How can a binder cover a patch of greasy side chains while also satisfying the polar backbone groups that lie among them? That is the problem posed by this site, formed by helices and strands of a GIY-YIG domain-containing protein from Candidatus Peregrinibacteria.

Target: MLLRKSSCVSIKIAEMTDKKASIQGIYFIRNAKTGEMYVGSAKNIQKRLSAHIIDLVSGTHINPLLQESWEKFGPTSFAFGILEIVHAIEELSDKEISWIVKLDAVNNGFNVKSNQHKFRTHIKINPDTHWELEELELGSMNSTLANLLKYYRKHH

Starting binder, a 75-residue minibinder: MSDDLDDFFNNKYSDEEIEEMAEKFVKKYGPDASEEKKLIYLFSVYINIRLFSPYMSKDELIEYLEALIEVMKEL

Computed backbone of the complex, before any changes:
Amino acid sequence: MLLRKSSCVSIKIAEMTDKKASIQGIYFIRNAKTGEMYVGSAKNIQKRLSAHIIDLVSGTHINPLLQESWEKFGPTSFAFGILEIVHAIEELSDKEISWIVKLDAVNNGFNVKSNQHKFRTHIKINPDTHWELEELELGSMNSTLANLLKYYRKHH
Amino acid sequence: MSDDLDDFFNNKYSDEEIEEMAEKFVKKYGPDASEEKKLIYLFSVYINIRLFSPYMSKDELIEYLEALIEVMKEL
Repeated sequence: MLLRKSSCVSIKIAEMTDKKASIQGIYFIRNAKTGEMYVGSAKNIQKRLSAHIIDLVSGTHINPLLQESWEKFGPTSFAFGILEIVHAIEELSDKEISWIVKLDAVNNGFNVKSNQHKFRTHIKINPDTHWELEELELGSMNSTLANLLKYYRKHH
Repeated sequence: MSDDLDDFFNNKYSDEEIEEMAEKFVKKYGPDASEEKKLIYLFSVYINIRLFSPYMSKDELIEYLEALIEVMKEL
């Protein structure tokens, strides 16, 4: 079902955020069917999420990957939440970067590449090995390698 | 009349009811954690109840929120 109704959507969400303490921190938007995530930060998370939802419902979201996923899977496939409350505004950017890397939101999600990739490294592997790792169905390549390392350490 | 047209955010529950549902749900299924971390779960559950309760049966919403809580515990 498409969620395109209600010109009062932004008003109700804004009223909710005005009645609650402003929450500063890191938030997510997740497609529960694919596991793909968008990670962002805001001085007021509720207000920022409201804006995202209005754009997605209107079909006008600037992020084409997220908009396309929203239309393909439908609104009820998506979840919204808070990853971390961040009290110091100057820490928002660094914490956002940390979560984007941790959750692999650029390669296996909706985030766009940025200078924030300074916390990532790259390895080159044989295509056959890449296929074998994908066949394990353990998620992203980062998740696959992390799970394999965890398993290996358990044996030793 | 123009802006209140029975639509996507037409509440099935009052704000007070949603807050009580979220508190109860997080108490039962959420982590035994610091007050700040409990607040993270509370607001996340609250937001999702407000957004999706008009479009789901109560049982569907409960299953949805259980899945959300489990995902968040792994984050």

All structures and effects here come from computer prediction, and real binding may differ. Each candidate mutates the incumbent, the best binder so far. Mutated residues belong to the binder, and the partners they touch belong to the target.

## Candidate 1

Val71, in binder helix 4, rests against target Arg30. What does Val71Thr do to the interaction?

Prediction: It tightens, and Thr71 is carried forward. Threonine keeps the contact, plausibly suiting arginine's polar surroundings better. Elsewhere, binder Leu39, Phe43 and Phe52 reach target Met16, Gln46 and Phe78, respectively.

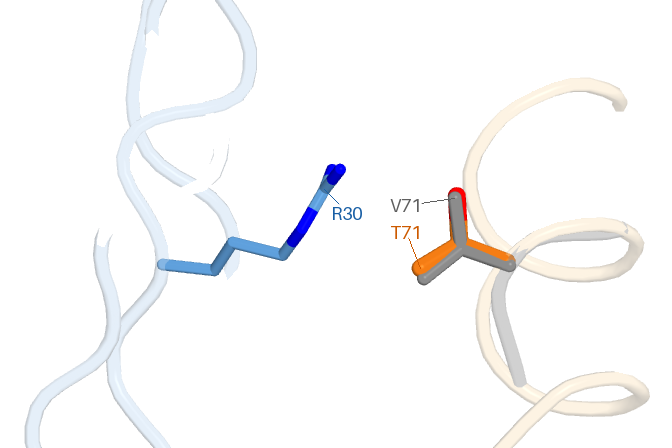
Val71Thr beside target Arg30, with the old side chain gray, the new one orange and target residues blue. Each close-up shows one of several predicted models, with close polar atoms joined by dashes; only those that persist from model to model count as bonds in the text.

## Candidate 2

Ile40, in helix 3, lies against target Ile82, Glu84 and Ile85. Can Ile40Trp out-bind the incumbent?

Prediction: No, it falls far short. No reliable complex emerges, probably because the indole is too bulky here.

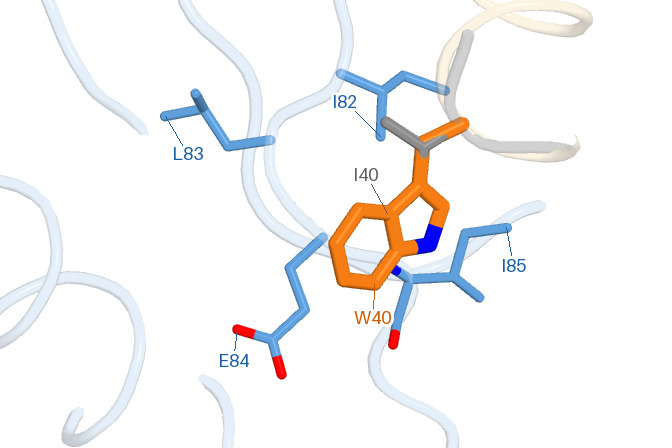
Ile40Trp with target residues Ile82 through Ile85.

## Candidate 3

Asn48, in helix 3, hydrogen-bonds to the backbone of target Phe80. Which way does Asn48Arg move binding?

Prediction: Sharply downward, with the binder's placement uncertain. Long, charged arginine probably cannot reproduce the short amide's reach to the backbone.

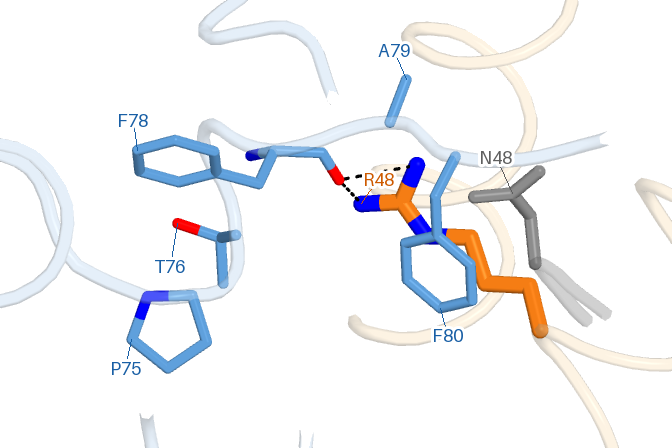
Asn48Arg near target Phe78, Ala79 and Phe80.

## Candidate 4

In helix 3, Glu36 touches target Ile85 and hydrogen-bonds to His87, Leu42 touches Ile13, Ser44 bonds to Ile82's backbone, and Phe52 covers Pro75, Thr76, Phe78 and Phe80. Do Glu36Leu, Leu42Pro, Ser44Asn and Phe52Asn together make the binder stickier?

Prediction: No, likely much less sticky, with no trustworthy pose. Proline may disrupt the helix and Asn52 offers little nonpolar surface, but the causes cannot be separated.

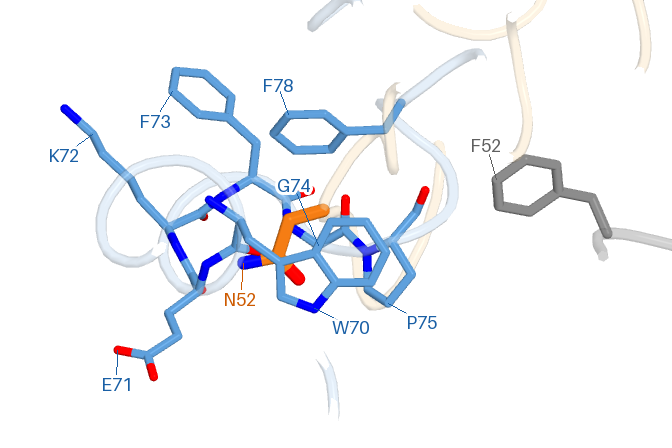
Phe52Asn near target Trp70, Pro75 and Phe78.

## Candidate 5

Met72, in helix 4, contacts target Phe28. Is Met72Phe a downgrade?

Prediction: Yes, a severe one, leaving the docking unresolved. A rigid ring may not fit where flexible methionine does.

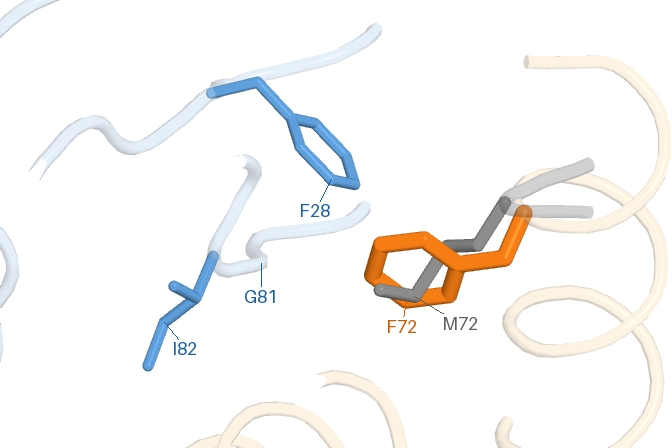
Met72Phe with target Phe28, Gly81 and Ile82.

## Candidate 6

Tyr64, in helix 4, hydrogen-bonds to target Phe78's backbone and touches Ala79. What does Tyr64His do to the interaction?

Prediction: It loosens greatly, and no dependable pose remains. Histidine is shorter and may struggle to make that bond in this particular design.

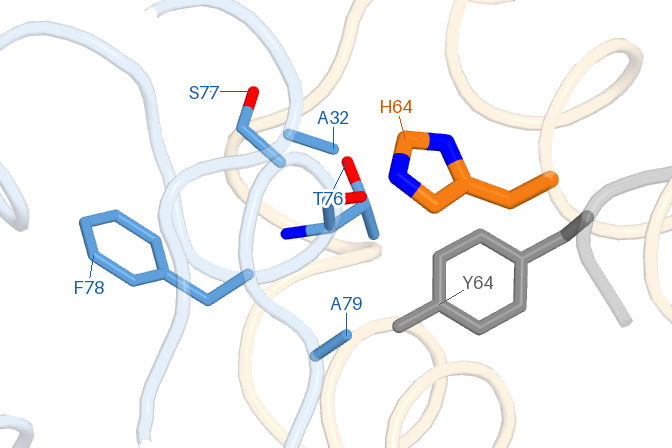
Tyr64His near target Phe78 and Ala79.

## Candidate 7

Glu36 touches target Ile85 and hydrogen-bonds to His87. Can Glu36Lys out-bind the incumbent?

Prediction: No, it falls far short and finds no convincing placement. Introducing a positive charge beside His87 may be unfavorable.

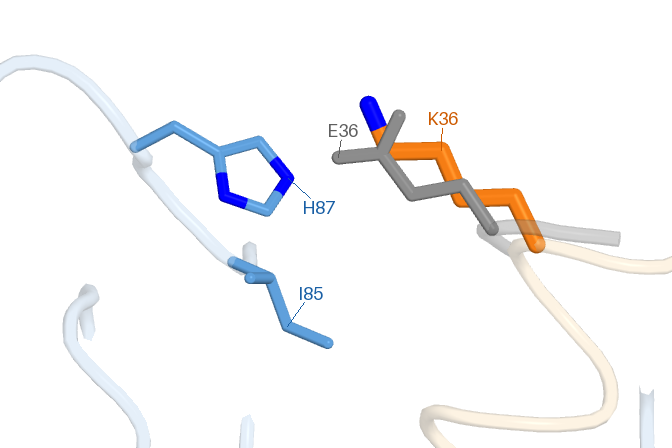
Glu36Lys with target Ile85 and His87.

## Candidate 8

Ile40 meets target Ile82, Glu84 and Ile85. In which direction does Ile40Leu shift binding?

Prediction: Downward. Leucine keeps those partners, while binder Leu75 gains target Leu103 and binder Glu36 loses Ile85. These small shifts do not clearly explain the decline.

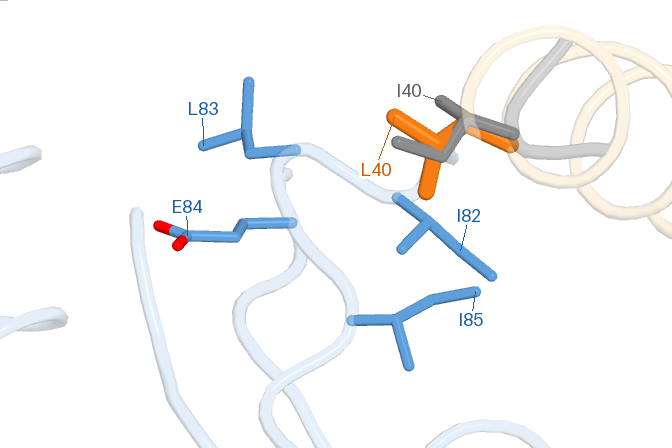
Ile40Leu against target Ile82, Glu84 and Ile85.

## Candidate 9

Glu23, in helix 2, leans on target Ile13. Is Glu23Lys likely to make the binder stickier?

Prediction: No, likely unchanged, so Glu23 stays. Lysine hydrogen-bonds to target Ser10 instead, apparently an even trade.

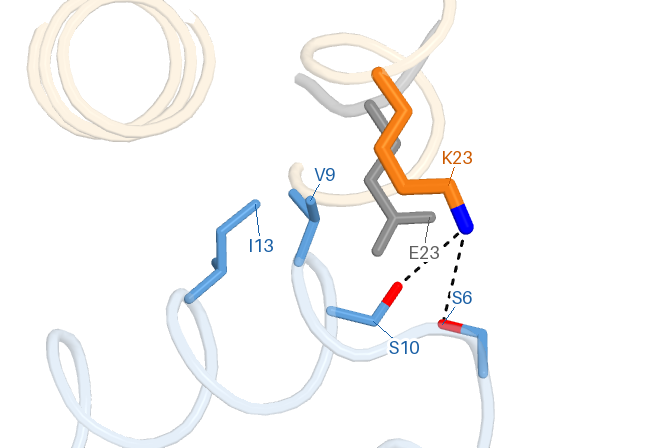
Glu23Lys near target Ser10 and Ile13.

## Candidate 10

Phe52 sits against target Pro75, Thr76, Phe78 and Phe80. Should Phe52Tyr be considered a downgrade?

Prediction: No, a large upgrade, and the new incumbent. Tyrosine still touches Pro75 and Thr76 and now hydrogen-bonds to the backbone of Pro75 and Phe78, so its hydroxyl probably anchors the ring. Binder Ile47 also picks up target Leu49.

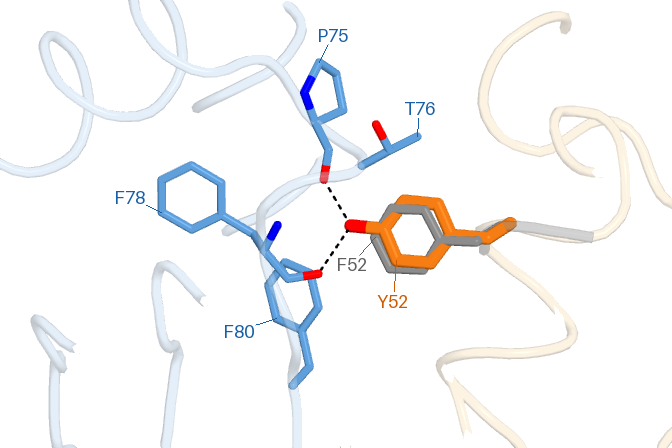
Phe52Tyr with target Pro75, Thr76, Phe78 and Phe80.

## Candidate 11

Leu5, in helix 1, touches target Ile54 and Val57. In helix 3, Glu35 grazes Val9, Asn48 bonds to Phe80's backbone, and Arg50 has no lasting partner. What do Leu5Phe, Glu35Asp, Asn48Leu and Arg50Tyr do to the interaction?

Prediction: They loosen it greatly, leaving no credible pose. Leucine cannot make Asn48's side-chain hydrogen bond, which makes it a suspect, though any of the four may contribute.

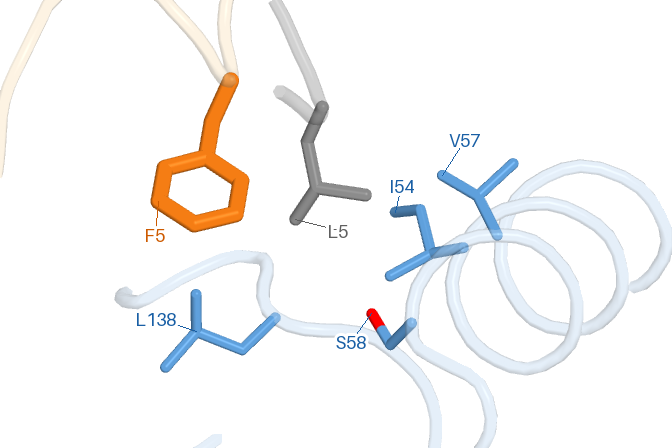
Leu5Phe near target Ile54 and Val57.

## Candidate 12

Leu39, in helix 3, contacts target Met16 and Ile85. Can Leu39Tyr out-bind the incumbent?

Prediction: No, it trails badly. Tyrosine touches target Lys12 instead, suggesting that the ring does not fit leucine's nonpolar niche.

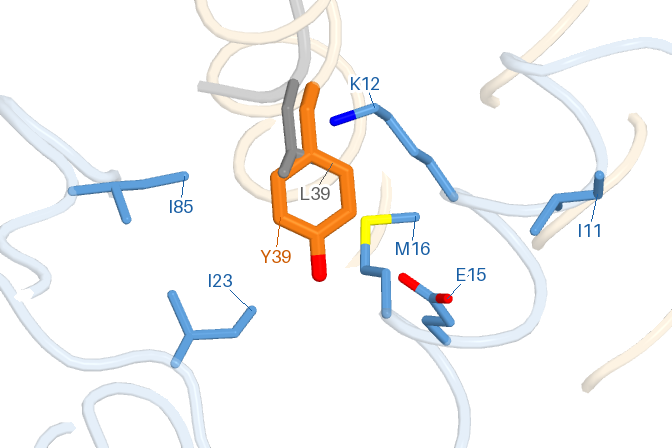
Leu39Tyr among target Lys12, Met16 and Ile85.

## Candidate 13

Phe9, in helix 1, rests on target Ile53 and Ile54. Which way does Phe9Tyr move binding?

Prediction: Steeply downward. Tyr9 holds no persistent contact, and binder Leu5, Phe43 and Ile47 lose target Val57, Ile45 and Leu49, respectively. Unlike at position 52, the hydroxyl presumably finds no polar partner.

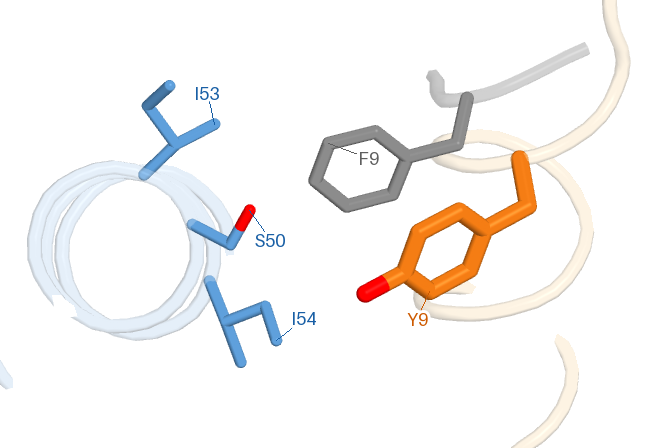
Phe9Tyr beside target Ser50, Ile53 and Ile54.

## Candidate 14

Binder Phe8 touches target Val57, Trp70 and Pro75, while Phe43 touches Met16, Ile23, Ile45, Gln46 and Ile82. Binder Tyr52 bonds to the Pro75 and Phe78 backbone, and Leu68 grazes Phe28 and Ala79. Do Phe8Tyr, Phe43Trp, Tyr52Trp and Leu68Met make the binder stickier?

Prediction: No, likely far less sticky. Tyr8 only brushes Val57 and Pro75, Trp43 keeps just Met16 and Ile82, Trp52 loses the Pro75 bond, and Met68 skims Ala79 and Phe80. The larger rings seem to fit poorly, but none is tested alone.

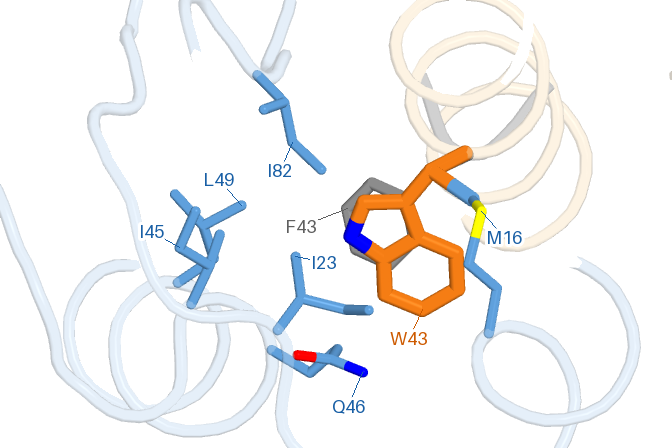
Phe43Trp near target Met16, Ile23 and Ile82.

## Candidate 15

Ile47, in helix 3, touches target Leu49 and Phe80. Is Ile47Phe a downgrade?

Prediction: No, an upgrade, and it is kept. The ring retains both partners and reaches target Ile53, probably filling spare hydrophobic space.

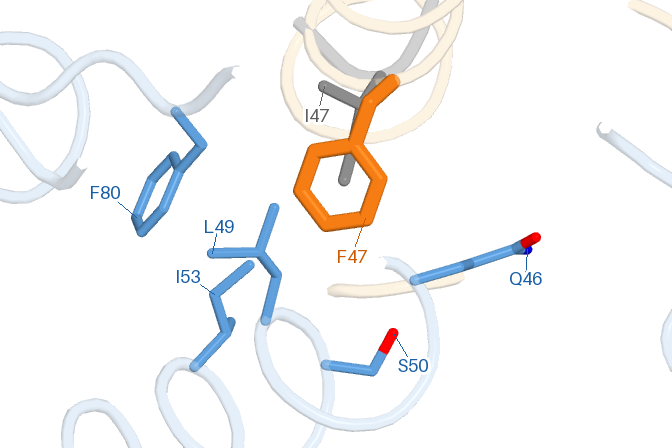
Ile47Phe with target Leu49, Ile53 and Phe80.

## Candidate 16

Glu19, in helix 2, touches target Ile13 and hydrogen-bonds to Thr17. What does Glu19Arg do to the interaction?

Prediction: It loosens drastically, and the pose becomes unreliable. Replacing an acceptor with a bulky positive donor may break the link to Thr17.

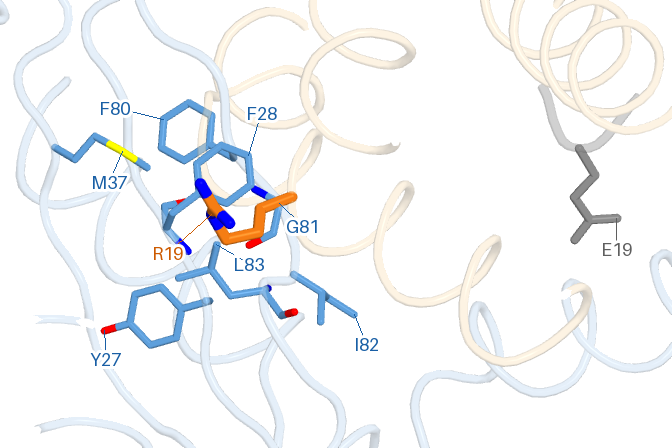
Glu19Arg shown with target Phe28, Met37, Phe80 and Ile82.

## Candidate 17

Binder Gly30, in a loop, and Asp59, in helix 4, have no stable partners. Phe43 touches target Met16, Ile23, Ile45, Gln46, Leu49 and Ile82, and Tyr64 engages Phe78 and Ala79. Can a variant with Gly30Ala, Phe43Glu, Asp59Glu and Tyr64His out-bind the incumbent?

Prediction: Yes, it can, and all four carry forward. Ala30 and Glu59 stay clear of the target, Glu43 touches only Ile23, and His64 preserves the Phe78 backbone bond and Ala79 contact. Binder Thr71 gains a hydrogen bond to target Arg30, Tyr52 gains Phe80, and Leu68 gains Phe28, while Glu36 loses Ile85 and His87, and Leu75 loses Met37. No single mutation can be credited, and the contrast with candidate 6 suggests His64 depends on its background.

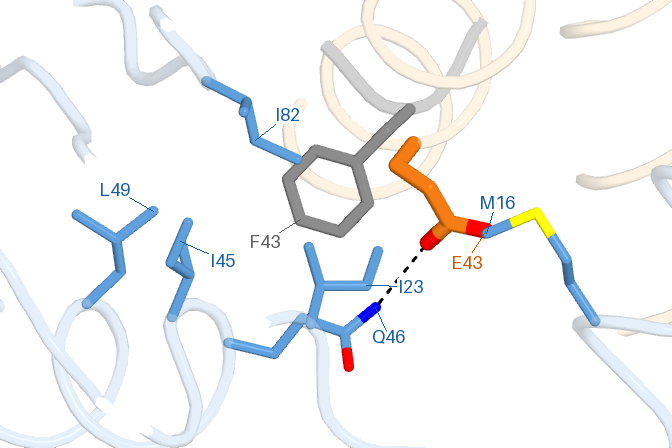
Phe43Glu among target Met16, Ile23, Leu49 and Ile82.

## Candidate 18

Binder Phe8 touches target Ile53 and Val57, Glu36 grazes Ile85, Leu51 touches Ile53 and Phe80, and Tyr52 bonds to the Pro75 and Phe78 backbone. Which way do Phe8Val, Glu36Gly, Leu51Gln and Tyr52Leu move binding?

Prediction: Neither way, so the incumbent stands. Val8 and Gly36 disengage, Gln51 keeps Ile53, and Leu52 keeps only Phe80. The pose shifts, with binder Asn48 packing against target Phe80 and Tyr55 against Pro75, which may offset the losses.

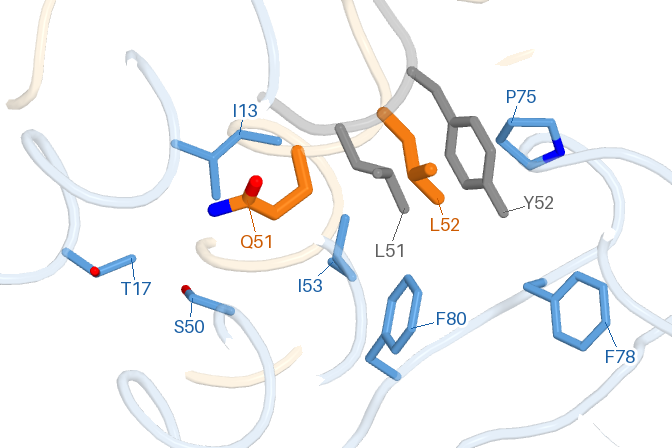
Tyr52Leu and Leu51Gln near target Ile53, Pro75, Phe78 and Phe80.

## Candidate 19

Ile40 now touches target Ile82 and Ile85. Is Ile40Leu likely to make this binder stickier?

Prediction: No, likely unchanged, and Ile40 stays. Leucine keeps both partners and adds Glu84. Its cost in candidate 8 thus appears to depend on the surrounding design.

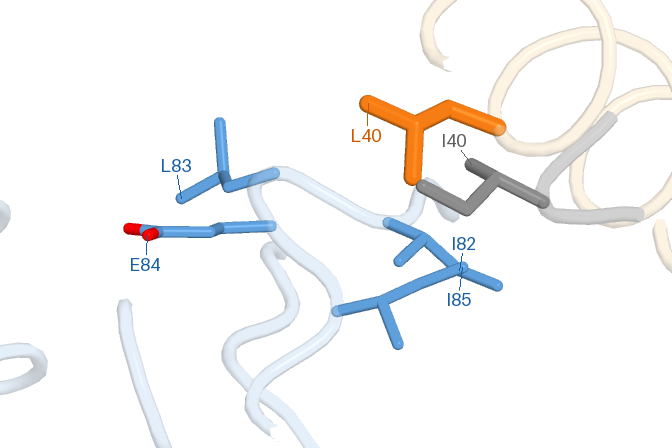
Ile40Leu beside target Ile82, Glu84 and Ile85.

## What the target wants

The best design is candidate 17, which carries Gly30Ala, Phe43Glu, Ile47Phe, Phe52Tyr, Asp59Glu, Tyr64His and Val71Thr. It is predicted to bind far better than the start, with a confidently modelled interface.

Final binder: MSDDLDDFFNNKYSDEEIEEMAEKFVKKYAPDASEEKKLIYLESVYFNIRLYSPYMSKEELIEHLEALIETMKEL

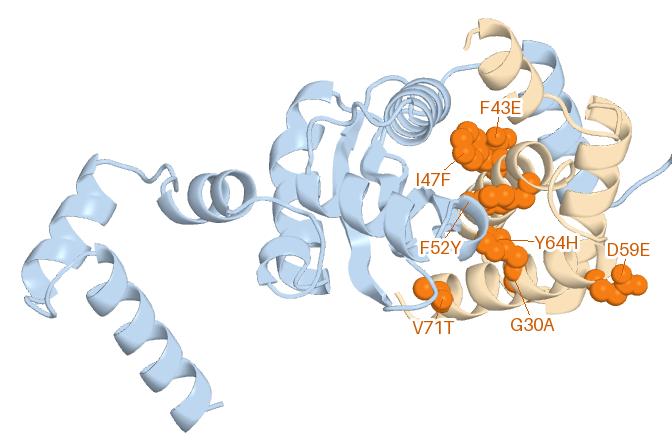
The final complex, with the target pale blue, the binder pale orange and side chains that differ from the start as orange spheres.

The predictions favor nonpolar side chains against the target's Leu49, Ile53, Ile54, Val57 and Phe80, supplied by binder Leu5, Phe8, Phe9, Phe47 and Leu51. They also favor a medium aliphatic residue at binder position 40, against target Ile82 and Ile85, and flexible Met72 against Phe28.

The target's backbone is best met by well-placed polar groups: binder Ser44 to Ile82, Asn48 to Phe80, Tyr52 to Pro75 and Phe78, and His64 or Tyr64 to Phe78, with histidine working only in some backgrounds. Small, polar Thr71 suits target Arg30.

The predictions argue against large rings at binder positions 39, 40 and 72, a hydroxyl on Phe9, and positive charges at 19, 36 and 48. Extra bulk or polarity seems to pay only where the target offers room or a partner.